Side-chain changes in a minibinder against a Nitrospiraceae phosphoesterase

Target phosphoesterase sequence: MLIGIMSDTHDHLDNMRKACALFAAQNVQHILHAGDFASPFTYRVLKDFQGGFTAIFGNNDGDRVLIKQMYGDSVHAQPYAFTLGDRRIVMMHEHHVVDALAASGMYDLVVYGHTHEAVIKRVGGTLVVNPGEVCGWLHGKPSVALVDLATMQAEIKPIV

Starting 63-residue binder sequence: SQKQEDLDWLYEQFKKLAVQNPQHMGTLRRQLRRAMRMFGVENPEEVLDELEREAEEEIRRRQ

The target site comprised a hydrophobic patch (Leu13, Pro40, Phe41, Leu66 and Met70) and charged neighbours, including Asp11, Arg17, Arg44 and Asp63. The binder faced it with its first two helices and their connecting loop. All structures, gains, losses and neutral effects described here were computed rather than measured.

The first candidate carried p.Leu32Met in helix 2, where leucine rested against target Phe41. Predicted binding deteriorated sharply. No reliable bound arrangement emerged, suggesting that flexible methionine could not reproduce the fit of branched leucine.

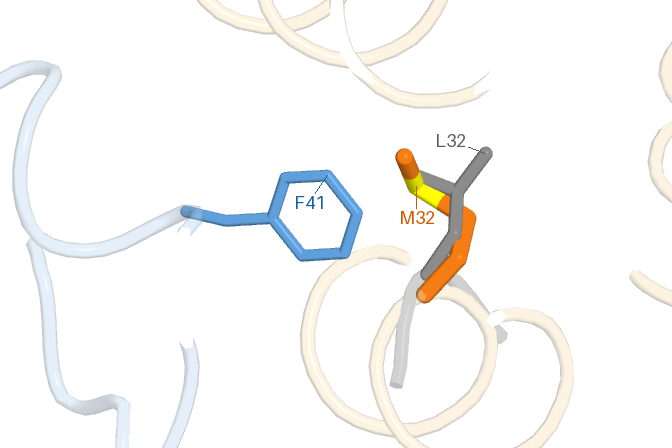
The p.Leu32Met change beside target Phe41, with the old side chain gray, the new one orange and target residues blue. In every panel, a dashed line is a polar contact in that particular model; the text counts only contacts that most of the models share.

The next candidate combined p.Leu28Ala and p.Leu32Phe, replacing helix 2 leucines that touched target Leu66 and Phe41, respectively. Incorporating both greatly reduced computed affinity. The binder could not be placed with confidence; alanine may have left a cavity, or phenylalanine may have crowded the interface.

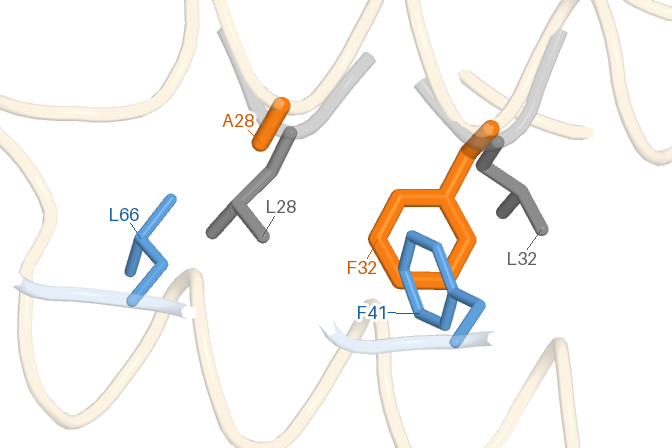
The p.Leu28Ala and p.Leu32Phe variant laid onto the earlier pose, with target Phe41 and Leu66.

In helix 1, p.Leu10Glu and p.Gln13Thr altered residues lying against target Phe41 and Met70, respectively. This candidate was predicted to fall far behind the starting design. Its placement was uncertain, plausibly because burying a carboxylate beside Phe41 is costly, although threonine could also have contributed.

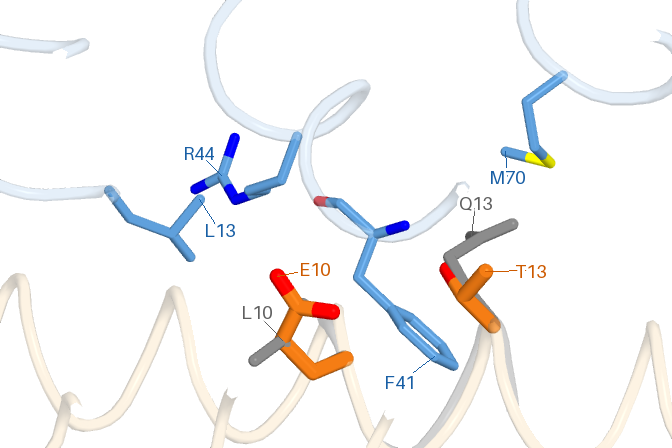
Changes p.Leu10Glu and p.Gln13Thr with target Leu13, Phe41, Arg44 and Met70.

Also in helix 1, p.Glu5Gln replaced a residue that grazed target Arg44, and p.Gln13Phe replaced the glutamine against target Met70. The modelled interaction became much weaker. No dependable complex resulted. Together with the threonine candidate, this hinted that position 13 suited a slender polar side chain, though neither change was isolated.

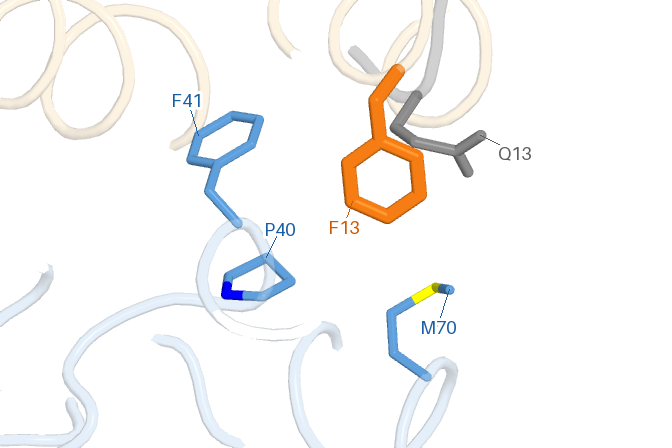
The p.Gln13Phe change with target Pro40, Phe41 and Met70.

The single change p.Leu10Met revisited the leucine against target Phe41. Predicted binding improved, and this became the best design so far. Met10 touched both Leu13 and Phe41 of the target, and binder Trp9 also gained contact with Phe41. A longer side chain that remained hydrophobic probably covered the patch more fully.

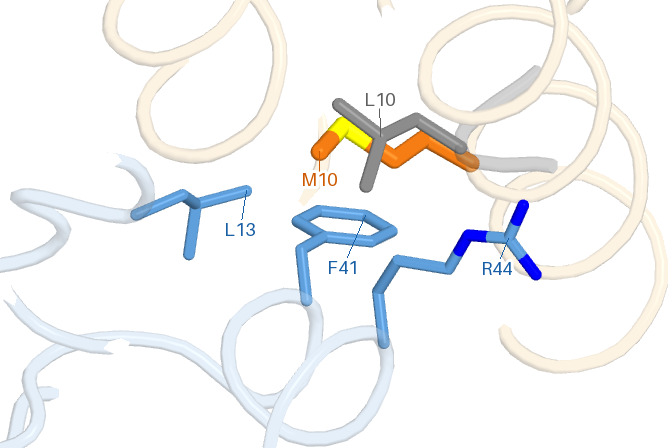
The p.Leu10Met change with target Leu13, Phe41 and Arg44.

With Met10 retained, p.Asp6Gln and p.Leu28Tyr replaced a helix 1 aspartate salt-bridged to target Arg17 and Arg44 and the leucine against target Leu66. Expected affinity dropped steeply. No convincing binding mode remained, and either the lost charge or the bulky ring could have been responsible.

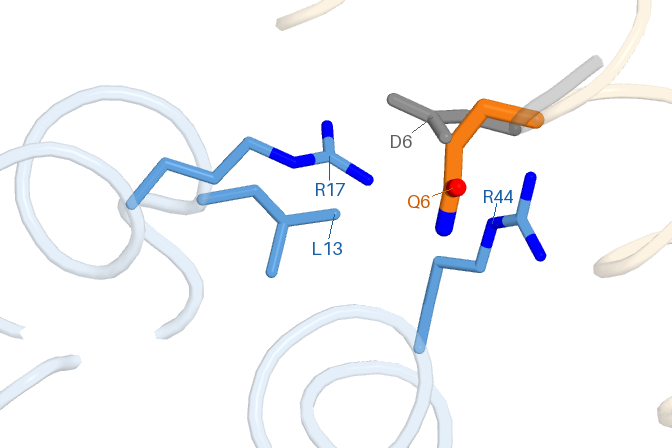
The p.Asp6Gln change, with the variant laid onto the earlier pose, near target Leu13, Arg17 and Arg44.

Next, p.Leu32Phe was introduced alone at the leucine contacting target Phe41. The candidate came out far behind the best design so far in the predictions. Its position on the target was unresolved. As with methionine, hydrophobicity seemed insufficient without the shape of leucine.

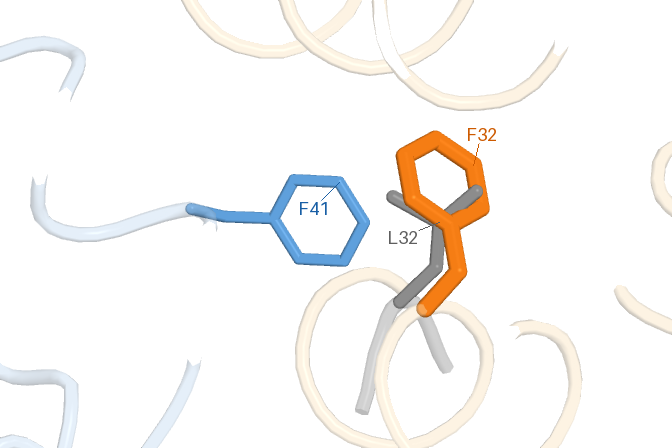
The p.Leu32Phe change beside target Phe41.

The pair p.Glu5Gln and p.Leu28Phe altered the marginal contact with target Arg44 and the packing against target Leu66. The computed interaction was far weaker, with no trustworthy bound structure. Alanine, tyrosine and phenylalanine at position 28 had all accompanied large losses, suggesting a narrow size preference, but each came with another change.

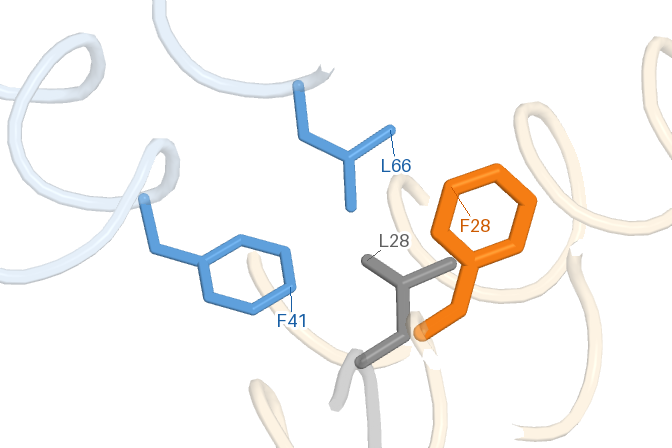
The p.Leu28Phe change with target Phe41 and Leu66.

Near the start of helix 1, p.Gln2Glu and p.Asp6Glu replaced a glutamine touching target Arg17 and the aspartate bridging target Arg17 and Arg44. Predicted binding deteriorated greatly. Glu2 made no lasting contact, and Glu6 paired only with Arg17. Binder Trp9 and Met10 also lost target Phe41 and Leu13, respectively. Negative charge alone appeared insufficient, perhaps because the shorter aspartate fitted better between the arginines.

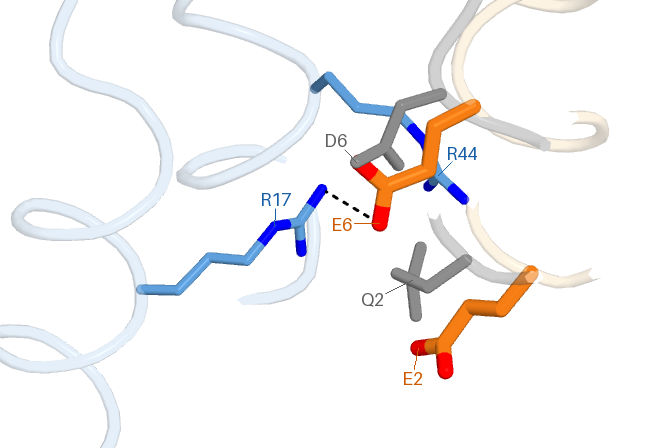
Changes p.Asp6Glu and p.Gln2Glu with target Arg17 and Arg44.

The same arginine-facing residues then received p.Gln2Arg and p.Asp6Pro. Incorporating these sharply reduced modelled affinity. Arg2 found no stable partner, Pro6 only brushed the arginines, and binder Trp9 and Gln13 lost contact with target Phe41, although binder Glu5 gained a salt bridge to target Arg44. Proline removed a charge and may also have distorted the helix.

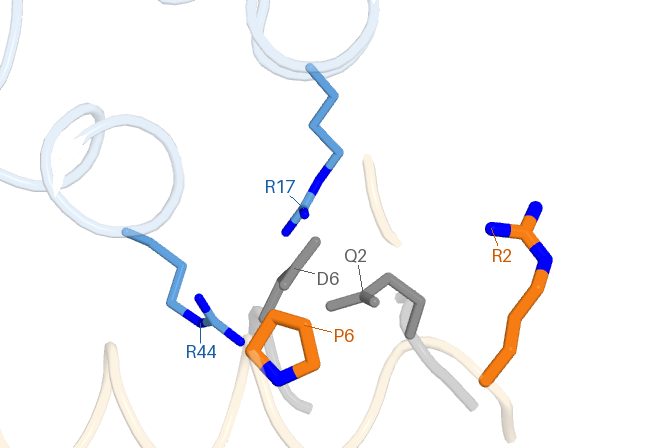
Changes p.Asp6Pro and p.Gln2Arg with target Arg17 and Arg44.

The changes p.Gln23Gly, in the loop, and p.Glu54Met, in helix 3, involved residues without persistent target contacts. This candidate was predicted to come out ahead of the best design so far, and both changes were kept. Neither new residue engaged the target, though binder Arg34 gained packing against target Trp137. The contacts did not readily explain the gain.

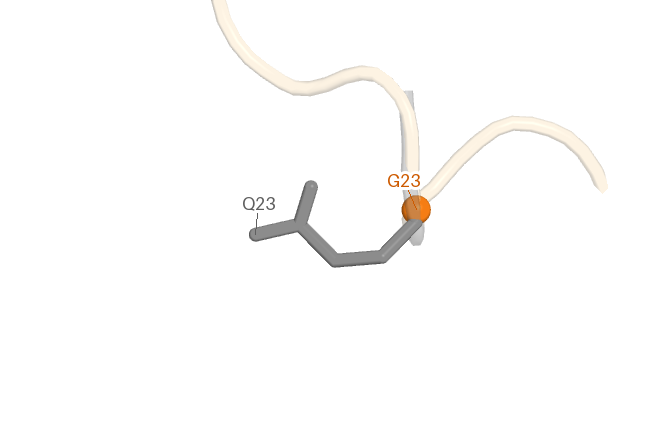
The p.Gln23Gly change, with no target residue close enough to be drawn.

Another candidate paired p.Gln2Arg, at the contact with target Arg17, with p.His24Leu in the loop, where histidine hydrogen-bonded to target Asp63 and lay against Asp63, Val65 and Leu66. The predicted interaction was much weaker. Leu24 kept the packing without the hydrogen bond, Arg2 sat close to the like-charged Arg17, and binder Leu17 and Gln20 lost target Gln69. Repulsion and lost polar contacts were both plausible causes.

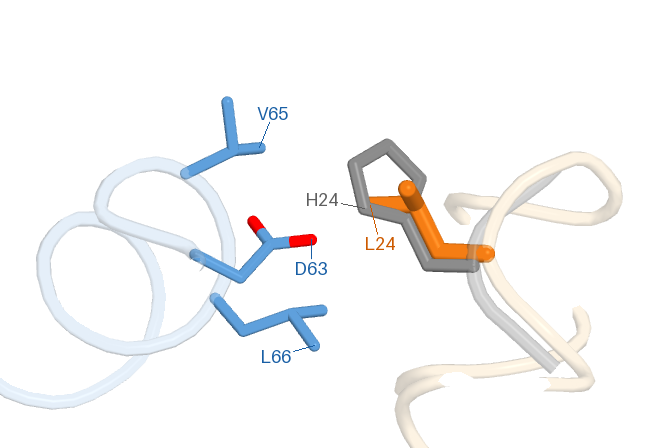
The p.His24Leu change with target Asp63, Val65 and Leu66.

The change p.Glu5Trp, at the glancing contact with target Arg44, came with p.Arg34Phe in helix 2, where arginine hydrogen-bonded to the backbone of target His10 and touched target Trp137. Predicted binding remained about the same, and neither change was kept. Trp5 stayed peripheral, while Phe34 lay against target Asp11 and Trp137. Binder Leu28 gained target Phe41 and binder Gln31 bonded to the backbone of target Ala38, but binder Gln2 lost target Arg17. Gains and losses may have cancelled.

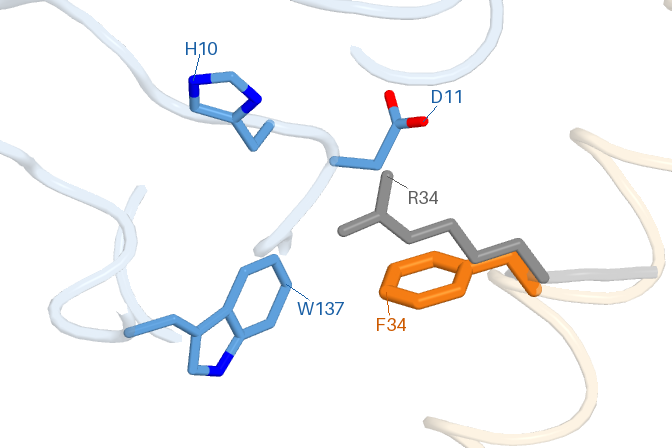
The p.Arg34Phe change with target His10, Asp11 and Trp137.

Further along helix 2, p.Ala35Phe and p.Met38Leu replaced an alanine lacking regular target contact and a methionine touching target Trp137. Incorporating them raised computed affinity, and both were carried forward. Phe35 reached target Asp11, Leu13 and Phe41, whereas Leu38 made no sustained contact and binder Arg34 lost its bond to target His10. The ring probably filled unused space over the patch, although its effect was not isolated.

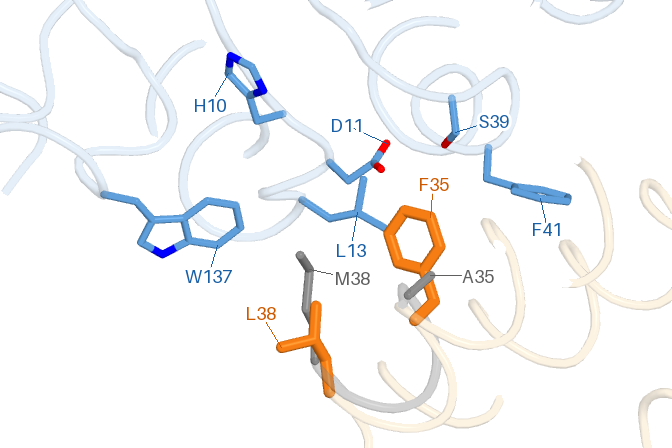
Changes p.Ala35Phe and p.Met38Leu with target His10, Asp11, Leu13, Ser39, Phe41 and Trp137.

The pair p.Phe14Trp and p.Leu32Tyr enlarged residues in helices 1 and 2 that both pressed against target Phe41. The candidate was predicted to fall behind the best design so far. Both new rings merely skimmed Phe41, suggesting that they fitted poorly around it. Added contacts from binder Arg34 to target His10 and Asp11, and from binder Leu38 to target Trp137, apparently did not compensate.

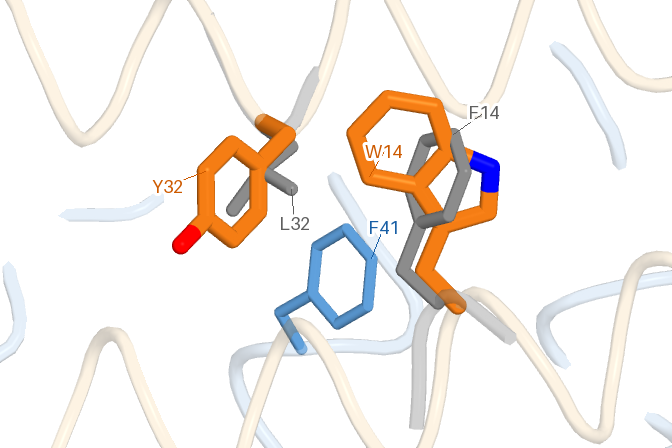
Changes p.Phe14Trp and p.Leu32Tyr beside target Phe41.

The changes p.His24Leu and p.Phe35Tyr replaced the histidine bonded to target Asp63 and the ring against target Asp11, Leu13 and Phe41. Relative to the best design so far, the modelled interaction was weaker. Both positions kept their packing, and hydrogen bonds formed from Tyr35 to target Asp11 and Ser39 and from binder Asn21 to target Gln69. However, the Asp63 bond disappeared, binder Phe14 lost target Phe41, and binder Leu17 and Gln20 lost contacts with target Gln69. Both Leu24 candidates shared the Asp63 and Gln69 losses, so tyrosine was not necessarily at fault.

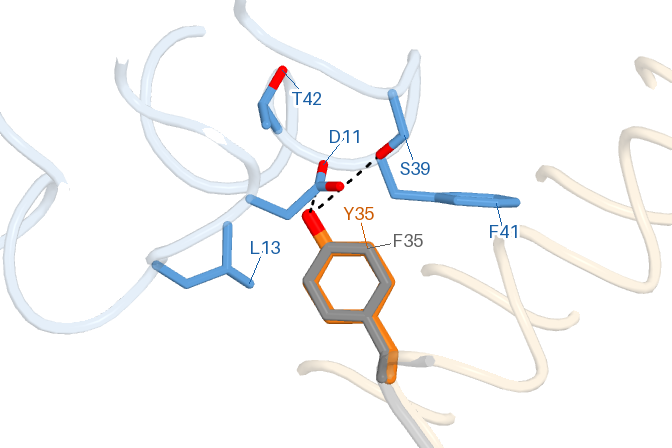
The p.Phe35Tyr change with target Asp11, Leu13, Ser39, Phe41 and Thr42.

The best design overall carried p.Leu10Met, p.Gln23Gly, p.Ala35Phe, p.Met38Leu and p.Glu54Met. It was predicted to bind far better than the starting design, with a confidently modelled interface.

Final binder sequence: SQKQEDLDWMYEQFKKLAVQNPGHMGTLRRQLRRFMRLFGVENPEEVLDELERMAEEEIRRRQ

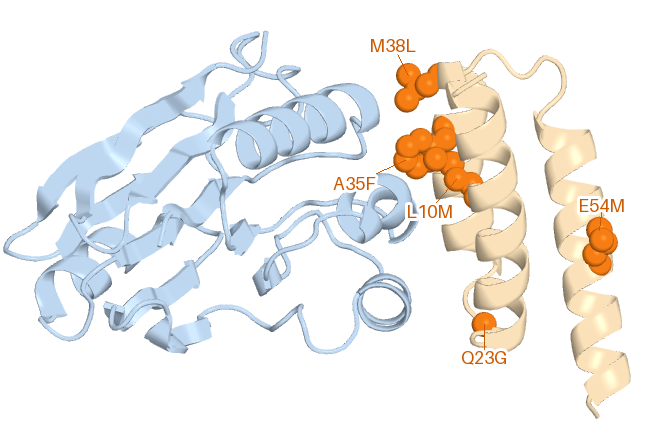
The whole final complex, with the target pale blue, the binder pale orange and side chains that differ from the start as orange spheres.

For this target, the predictions favored enclosing Phe41 with binder Trp9, Met10, Gln13, Phe14, Gln31, Leu32 and Phe35. Single changes supported flexible, hydrophobic methionine at position 10 and branched leucine at 32. Support for an aromatic ring at 35, glutamine at 13 and leucine at 28, against target Leu66, came only from paired changes, as did that for Gly23 and Met54 outside the interface.

Around this core, the predictions favored a short acid at binder position 6 bridging target Arg17 and Arg44, and a hydrogen-bonding histidine at 24 facing target Asp63. Positions 5 and 34 tolerated aromatic replacements together. The less favored candidates argued against aromatic bulk at 28 or 32, alanine at 28, a larger ring at 14, charge at 2 or 10, and trading away the polar contacts at 6 and 24.